Antibody variants against a Saprospiraceae 7,8-dihydroneopterin aldolase

The binder, an antibody Fv, covers two helices and an adjoining loop of 7,8-dihydroneopterin aldolase, a surface where charged side chains surround a few hydrophobic ones. Every structure and outcome here is predicted by computation, and none is measured.

Target: MAKIKLDGMSFYAHHGYYTHERTRGNNYMVDVTVETNIDGAALDDDLHQTINYEIIYRICSDIMEEPCKLIETVAFRIAHEIKKTFPKLKNIVVVLHKIKPELGGPVQSAQIIYKLK

Starting design: VH: EVQLQESGPSLVKPSQTLSLTCSVTGDSVTDNSWSWIRKFPGNKLEYMGYIDPVGGTKYHPSLKSRISITRDTSKNQYYLQLNSVTTEDTATYYCARIRDDYWGQGTSVTVSS VL: DIVLTQSPATLSVTPGDSVSLSCRASQSTAVTIHWYQQKSHESPRLLIKYASVLESGIPSRFSGSGSGTDFTLSINSVETEDFGMYFCQQRNKRRLTFGGGTKLEIK

Backbone model:
Amino acid sequence: MAKIKLDGMSFYAHHGYYTHERTRGNNYMVDVTVETNIDGAALDDDLHQTINYEIIYRICSDIMEEPCKLIETVAFRIAHEIKKTFPKLKNIVVVLHKIKPELGGPVQSAQIIYKLK
Amino acid sequence: EVQLQESGPSLVKPSQTLSLTCSVTGDSVTDNSWSWIRKFPGNKLEYMGYIDPVGGTKYHPSLKSRISITRDTSKNQYYLQLNSVTTEDTATYYCARIRDDYWGQGTSVTVSS
Amino acid sequence: DIVLTQSPATLSVTPGDSVSLSCRASQSTAVTIHWYQQKSHESPRLLIKYASVLESGIPSRFSGSGSGTDFTLSINSVETEDFGMYFCQQRNKRRLTFGGGTKLEIK
Repeated sequence: MAKIKLDGMSFYAHHGYYTHERTRGNNYMVDVTVETNIDGAALDDDLHQTINYEIIYRICSDIMEEPCKLIETVAFRIAHEIKKTFPKLKNIVVVLHKIKPELGGPVQSAQIIYKLK
Repeated sequence: EVQLQESGPSLVKPSQTLSLTCSVTGDSVTDNSWSWIRKFPGNKLEYMGYIDPVGGTKYHPSLKSRISITRDTSKNQYYLQLNSVTTEDTATYYCARIRDDYWGQGTSVTVSS
Repeated sequence: DIVLTQSPATLSVTPGDSVSLSCRASQSTAVTIHWYQQKSHESPRLLIKYASVLESGIPSRFSGSGSGTDFTLSINSVETEDFGMYFCQQRNKRRLTFGGGTKLEIK
């Protein structure tokens, strides 16, 4: 089993509980980690036997374009859509960062870490 | 299981308003994006618009002046309203959940005097 | 706006033939194409998502390929149940558009 990561996917998106947050938008970053068997792909040097990073990015991009009130909901949807698309993946971890959230003081990010086994 | 069911009139007169209901079971209308799609005679599909989880809407530009998509969270329903219909609005209307393969069975609407 | 052009408009085949249906986007997209089948008197059914991923429950004779502007749906050994309309759909920046469709019919 190997871990495959797609780190630092940046998005400008309109999630937020309050209307002004959704109107203004915010910067987000998404990290995805999955566990999969790569032995066949490595032995044969064959892309068809390994995960397609472009499809994982597309899943994240599509879901980030759909406004939600809670970043927890976004992370949940990303993880479950990845699992639905690639059912053999294990231990999917999604980290969604809301950059510089409005909390009444300086905060670099608020993060949700969602794991789907 | 997620299920969608369209309901509304099968016949509407020109210049009137077409009003359709989509009843949703197995999911909440606030948890996903919900859409209306229509199929014209001649098998052409048109994506009419959707309502997102936060109540925002996006409409096909050609319909923007006549269309409204709304929802009632207590009834778990969402609605299509298409004003000032003409015979060119005759079609089968579908409700569908965006991103997933959940569609209603469709409802045939004829616009005729 | 992204326009999806499907060709051919009609494809007449005998069961057992292998076929390819084309969908061309008017501009290169970072967002992939999805494929739907619609048989007479039925709702559309998702076949392929993200250009190449077979939806659960869809027979393995269906496959999808392509990137950028050019996408293909392939059916290896068409069966009688496969006749009907085929649509590509593009989802990009909350815009959803369908292609004009290809009718697959018996020769």

Numbering is sequential along each chain. Each mutant is built on the running best and compared with it.

The first mutant combines heavy-chain N32→D and V54→E with light-chain A30→V and R94→H. Heavy-chain N32 grazes target E66 and R77, and V54 rests on target R22 and the P67–K69 loop. Light-chain A30 makes a backbone hydrogen bond with target R58, and R94 lies against target E65. The variant is predicted to be a far worse binder than the running best. No reliable pose emerges; burying a carboxylate against the loop may contribute.

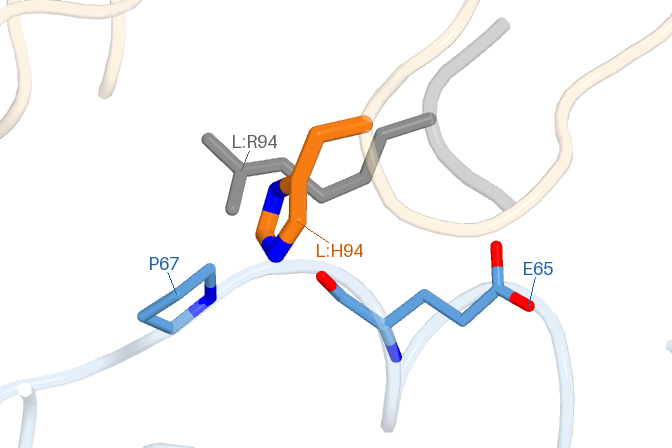
Light-chain R94→H near target E65 and P67, with the old side chain gray, the new one orange and target residues blue. Here and below, any dashes link polar atoms that lie close in one sampled model; some don't hold up in repeat predictions, and the text doesn't count them.

Heavy-chain S33→G removes a hydroxyl from a residue that hydrogen-bonds to target E66 through both side chain and backbone. In silico, this should not appreciably alter affinity, and serine stays. Glycine keeps the backbone bond, so the hydroxyl appears dispensable.

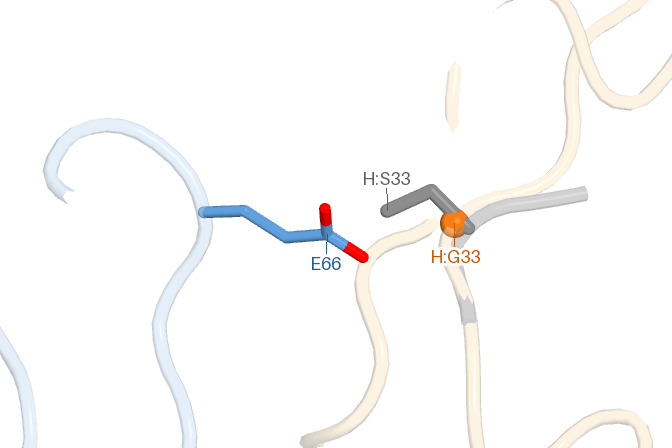
Heavy-chain S33→G beside target E66.

Next come heavy-chain N32→H, V54→F and D101→E. N32 skims target E66 and R77, V54 sits on target R22 and the loop, and D101 has no stable contact. The prediction is an improvement, and this becomes the running best. Phenylalanine meets the same residues as valine, plausibly covering them more fully, while the other changes add no contacts. Light-chain V31 settles onto target E54 and I55, and light-chain A30 loses its bond to target R58. No single change can be credited.

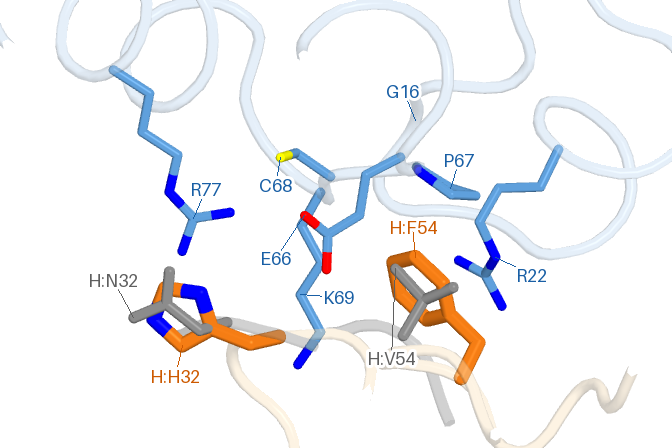
Heavy-chain V54→F and N32→H among target R22, E66, P67, C68, K69 and R77.

Heavy-chain D100→Y joins light-chain V53→I and K93→H. The old residues respectively brush target K84, rest on target T85, and lie along target E65 with a backbone hydrogen bond. These changes leave an about equally good binder in the model and are not kept. Isoleucine reaches target I55 and F86 as well as T85, but histidine loses the backbone bond and tyrosine finds no lasting partner. Gain and loss may cancel.

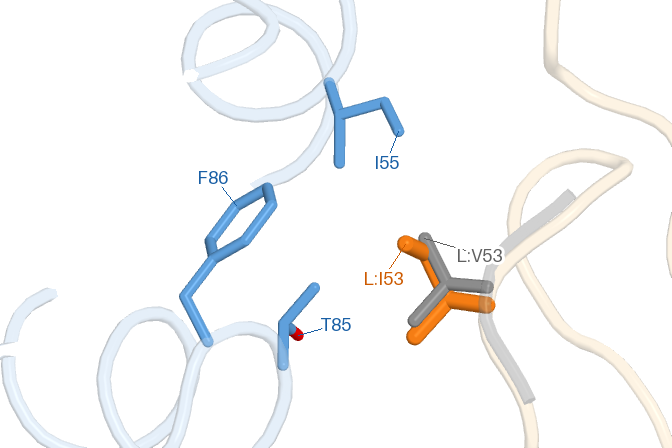
Light-chain V53→I with target I55, T85 and F86.

Another mutant carries heavy-chain D31→P and light-chain A30→N, Y50→R and N92→W. Heavy-chain D31 has a backbone hydrogen bond with target R77. Light-chain Y50 lies across target I55, R58 and I59, A30 grazes target E54, and N92 has no regular partner. The predicted effect is to weaken binding greatly. The complex has no dependable pose, so blame cannot be assigned, though proline could distort its loop.

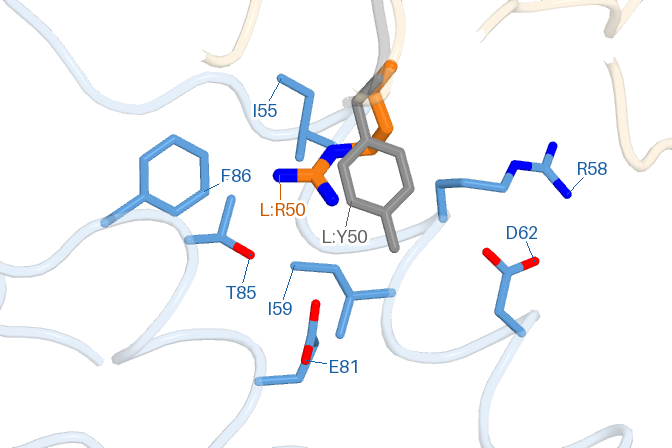
Light-chain Y50→R laid onto the earlier design's pose, near target I55, R58, I59 and D62.

Heavy-chain D31→N is tried with light-chain K49→R, Y50→L and N92→K. Heavy-chain D31 bonds to target R77; light-chain K49 pairs with target E81 and hydrogen-bonds to T85, Y50 covers target I55, R58 and I59, and N92 is free. The variant is modelled as a worse binder than the running best. The bonds to target R77, E81 and T85 survive, but arginine sits near the like-charged target K84. Leucine reaches only target I59, and light-chain V31 loses its packing, suggesting poorer coverage of that helix.

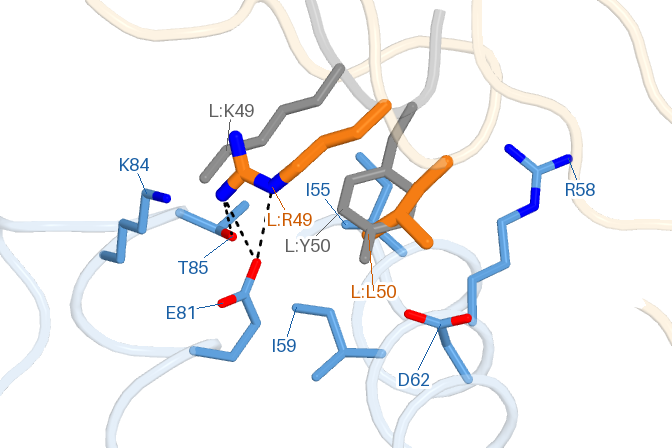
Light-chain Y50→L and K49→R near target I55, R58, I59, E81, K84 and T85.

Heavy-chain F54→D comes with light-chain A30→H, Y50→L and V53→K. The old residues touch, in order, target R22 and the loop, E54 (faintly), the I55/R58/I59 patch, and T85. In silico, the set should sharply lower affinity. No trustworthy pose is found, perhaps because both aromatic contacts go while charges replace hydrophobic side chains.

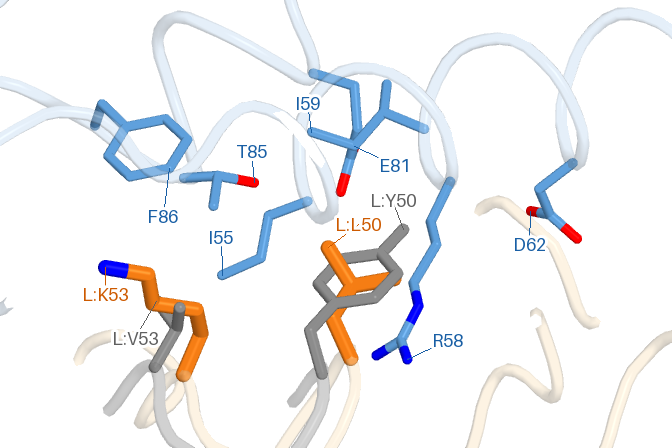
Light-chain Y50→L and V53→K near target I55, R58, I59, T85 and F86.

Heavy-chain P53→L accompanies light-chain V31→Y, E55→W and K93→F. These replace, respectively, packing on target E66, packing on E54 and I55, a glancing contact with K84, and packing plus a backbone bond at E65. The computed result is a regression from the running best. Leucine moves to target P67, tyrosine keeps valine's partners, tryptophan rests on target K84, and phenylalanine adds target P67. These contacts do not explain the decline.

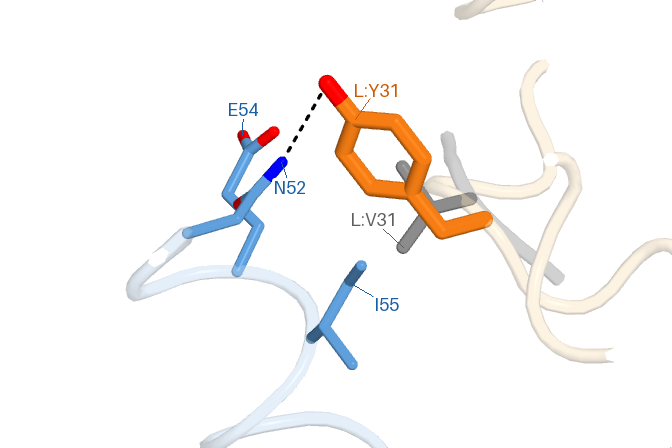
Light-chain V31→Y beside target N52, E54 and I55.

Heavy-chain P53→D and F54→L are paired with light-chain Y50→R and S52→T. The heavy-chain residues sit on target E66 and on R22 and the loop; light-chain Y50 covers its usual patch, and S52 skims target I55. The changes leave a weaker predicted binder. The pose shifts, with aspartate forming a salt bridge to target R22 and arginine bridging to target D62 and E81. However, leucine misses target P67 and C68, and packing on target I55 disappears. The new charge pairs apparently fail to repay the lost packing.

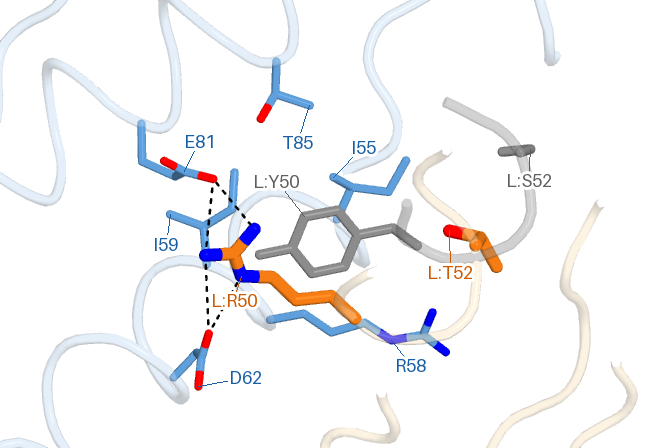
Light-chain Y50→R and S52→T near target I55, R58, I59, D62 and E81.

Light-chain S52→G removes a side chain that only brushes target I55. It is expected to leave binding about as it is, and is not adopted. Glycine makes no lasting contact, consistent with a peripheral position.

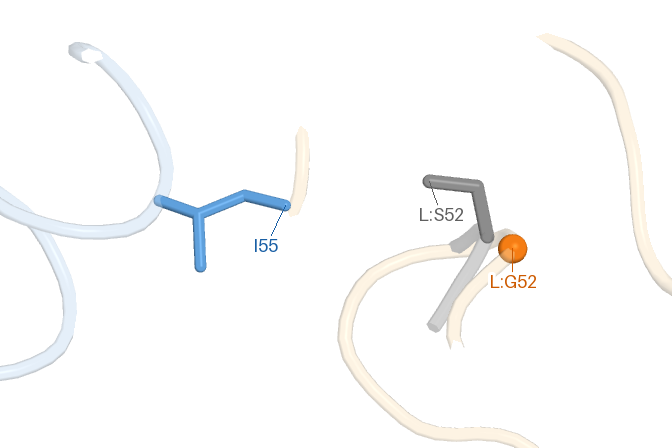
Light-chain S52→G beside target I55.

Heavy-chain D100→Y and light-chain V53→I return, now with light-chain A30→T and T32→S. Heavy-chain D100 grazes target K84; light-chain V53 rests on target T85, A30 skims E54, and T32 lies against R58. The variant is predicted to be a better binder and becomes the running best. Isoleucine again spans target I55, T85 and F86, while the other new residues touch little. Light-chain S67 gains a hydrogen bond to target E54, and heavy-chain D52 and P53 gain packing on target P67. The returning pair was neutral alongside light-chain K93→H, so keeping that lysine or changing light-chain positions 30 and 32 may matter.

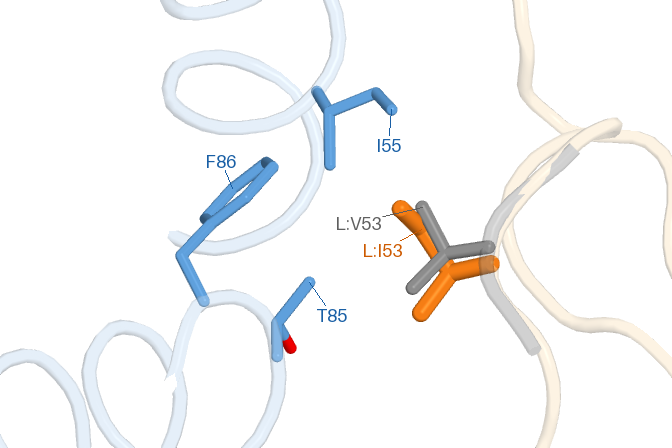
Light-chain V53→I against target I55, T85 and F86.

Heavy-chain I98→T and R99→K join light-chain Y50→V. Heavy-chain I98 skims target E66 and R99 leans on target I63; light-chain Y50 now also hydrogen-bonds to target D62. In silico, the set should greatly lower affinity. The pose becomes uncertain, possibly because valine is too short to replace the tyrosine.

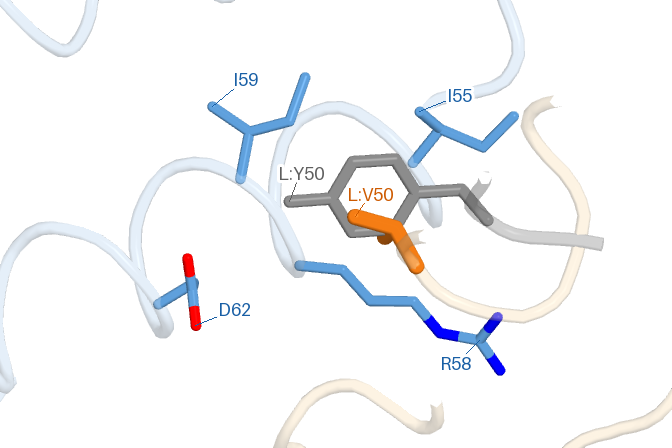
Light-chain Y50→V with target I55, R58, I59 and D62.

Heavy-chain H32→Y, P53→A and I98→L come with light-chain T30→G. Heavy-chain P53 sits on target E66 and P67, while the others only brush target E66, R77, E54 or R58. The prediction is essentially no change, so the running best stands. Tyrosine packs against target R77, perhaps offsetting alanine's thinner loop contact and lost hydrogen bonds to target R77 and E54.

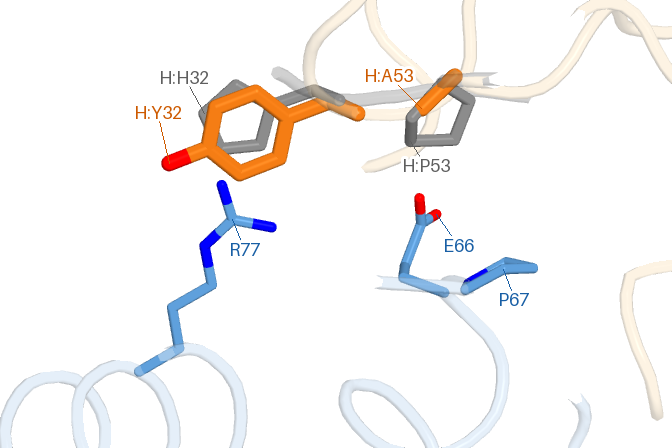
Heavy-chain H32→Y and P53→A near target E66, P67 and R77.

Light-chain V31→Q, K49→H and Y50→E replace residues that respectively cover target E54 and I55, pair with E81, and span I55 to D62. They leave a much weaker binder in the model. Glutamine only grazes target R58, and histidine rests on target T85 without the salt bridge. Glutamate pairs with target R58 but loses I59 and D62, probably a poor trade.

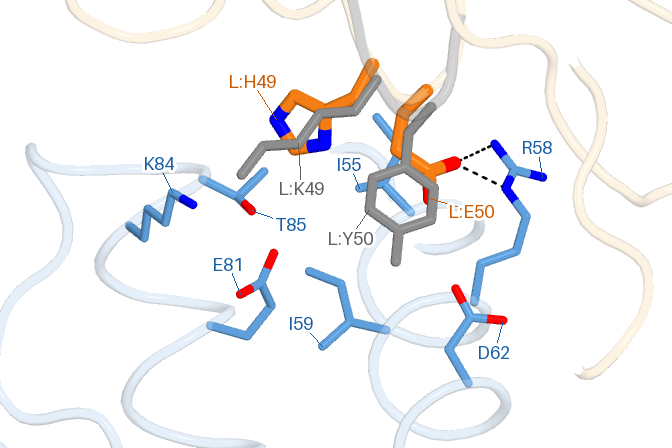
Light-chain Y50→E and K49→H near target R58, I59, D62, E81 and T85.

Heavy-chain H32→M and F54→N are combined with light-chain S52→D and I53→E. Heavy-chain H32 and light-chain S52 touch the target only lightly, whereas heavy-chain F54 covers target R22 and the loop, and light-chain I53 covers target I55, T85 and F86. The expected effect is to weaken binding severely. No credible pose remains, plausibly because both hydrophobic patches now face polar side chains.

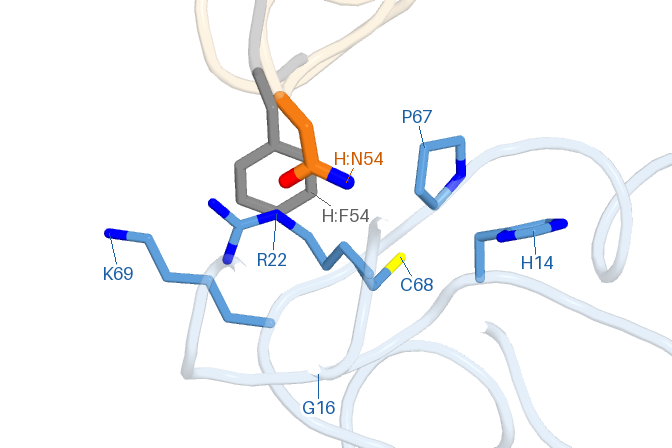
Heavy-chain F54→N laid onto the earlier design's pose, near target R22, P67, C68 and K69.

Heavy-chain F54→M and R99→T, with light-chain I53→V, alter the residues on the target's loop, on I63, and on I55, T85 and F86, respectively. The variant is computed to be a worse binder than the running best. Methionine keeps only target R22 and P67, threonine loses contact, and valine keeps only target T85. Each loss of packing could contribute.

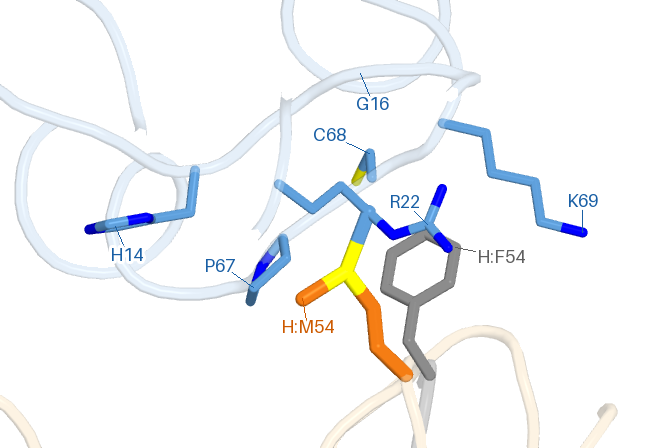
Heavy-chain F54→M near target R22, P67, C68 and K69.

Light-chain Y50→M alone replaces the tyrosine that covers target I55, R58 and I59 and bonds to D62. In silico, it should lower affinity. Methionine keeps those packing partners but lacks the hydrogen bond, and heavy-chain P53 slips off target P67. The ring, its hydroxyl or both therefore seem to matter.

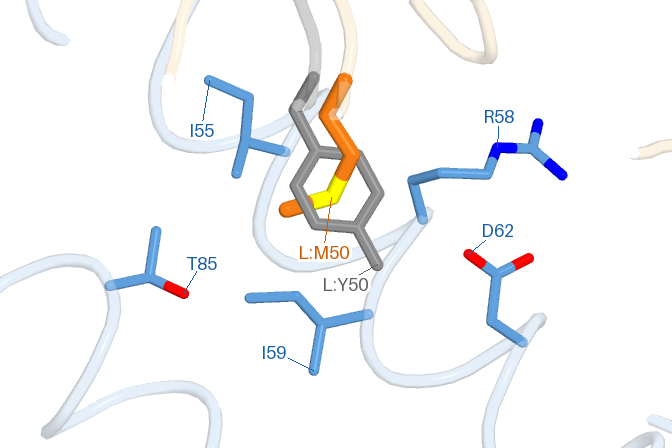
Light-chain Y50→M with target I55, R58, I59 and D62.

Light-chain R91→N replaces an arginine that only skirts target R58 and D62. The prediction is an improvement on the running best, and the change is kept. Asparagine makes no stable contact, but light-chain T30 gains a hydrogen bond to target R58, and light-chain R94 a salt bridge to target E66. Removing a bulky positive charge near target R58 may let the neighbors settle.

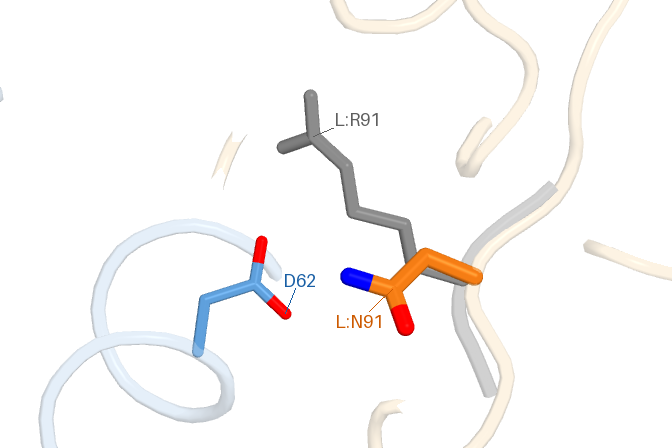
Light-chain R91→N near target D62.

This mutant is the overall best, predicted to bind far better than the start and with a confidently modelled interface. It carries heavy-chain N32→H, V54→F, D100→Y and D101→E, and light-chain A30→T, T32→S, V53→I and R91→N.

Final design: VH: EVQLQESGPSLVKPSQTLSLTCSVTGDSVTDHSWSWIRKFPGNKLEYMGYIDPFGGTKYHPSLKSRISITRDTSKNQYYLQLNSVTTEDTATYYCARIRYEYWGQGTSVTVSS VL: DIVLTQSPATLSVTPGDSVSLSCRASQSTTVSIHWYQQKSHESPRLLIKYASILESGIPSRFSGSGSGTDFTLSINSVETEDFGMYFCQQNNKRRLTFGGGTKLEIK

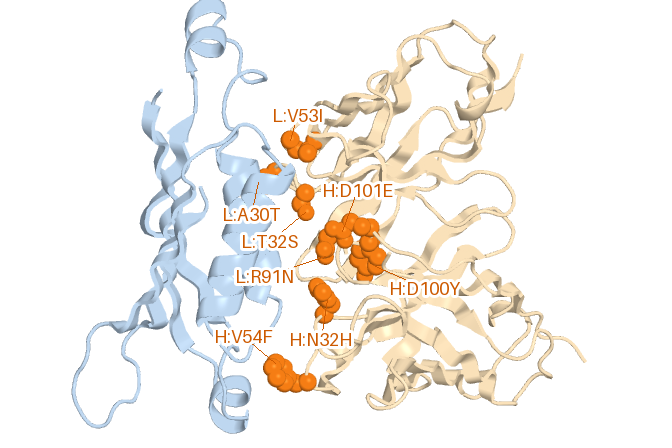
The whole final complex, with the target pale blue, the binder pale orange and side chains that differ from the start as orange spheres.

The predictions favor tyrosine at light-chain 50, covering target I55, R58 and I59 and hydrogen-bonding to D62. They also favor hydrophobic residues at heavy-chain 54, preferably phenylalanine over target R22 and P67–K69, and at light-chain 31 and 53, with valine and isoleucine flanking target I55, though this evidence comes from combined changes. Around that packing, the best model pairs light-chain K49 with target E81 and light-chain R94 with target E65 and E66, while heavy-chain D31 and S33 make backbone bonds with target R77 and E66. At light-chain 91, asparagine is preferred to arginine. The predictions argue against replacing light-chain Y50, putting polar or charged residues at heavy-chain 54 or light-chain 53, and trading packing for extra salt bridges.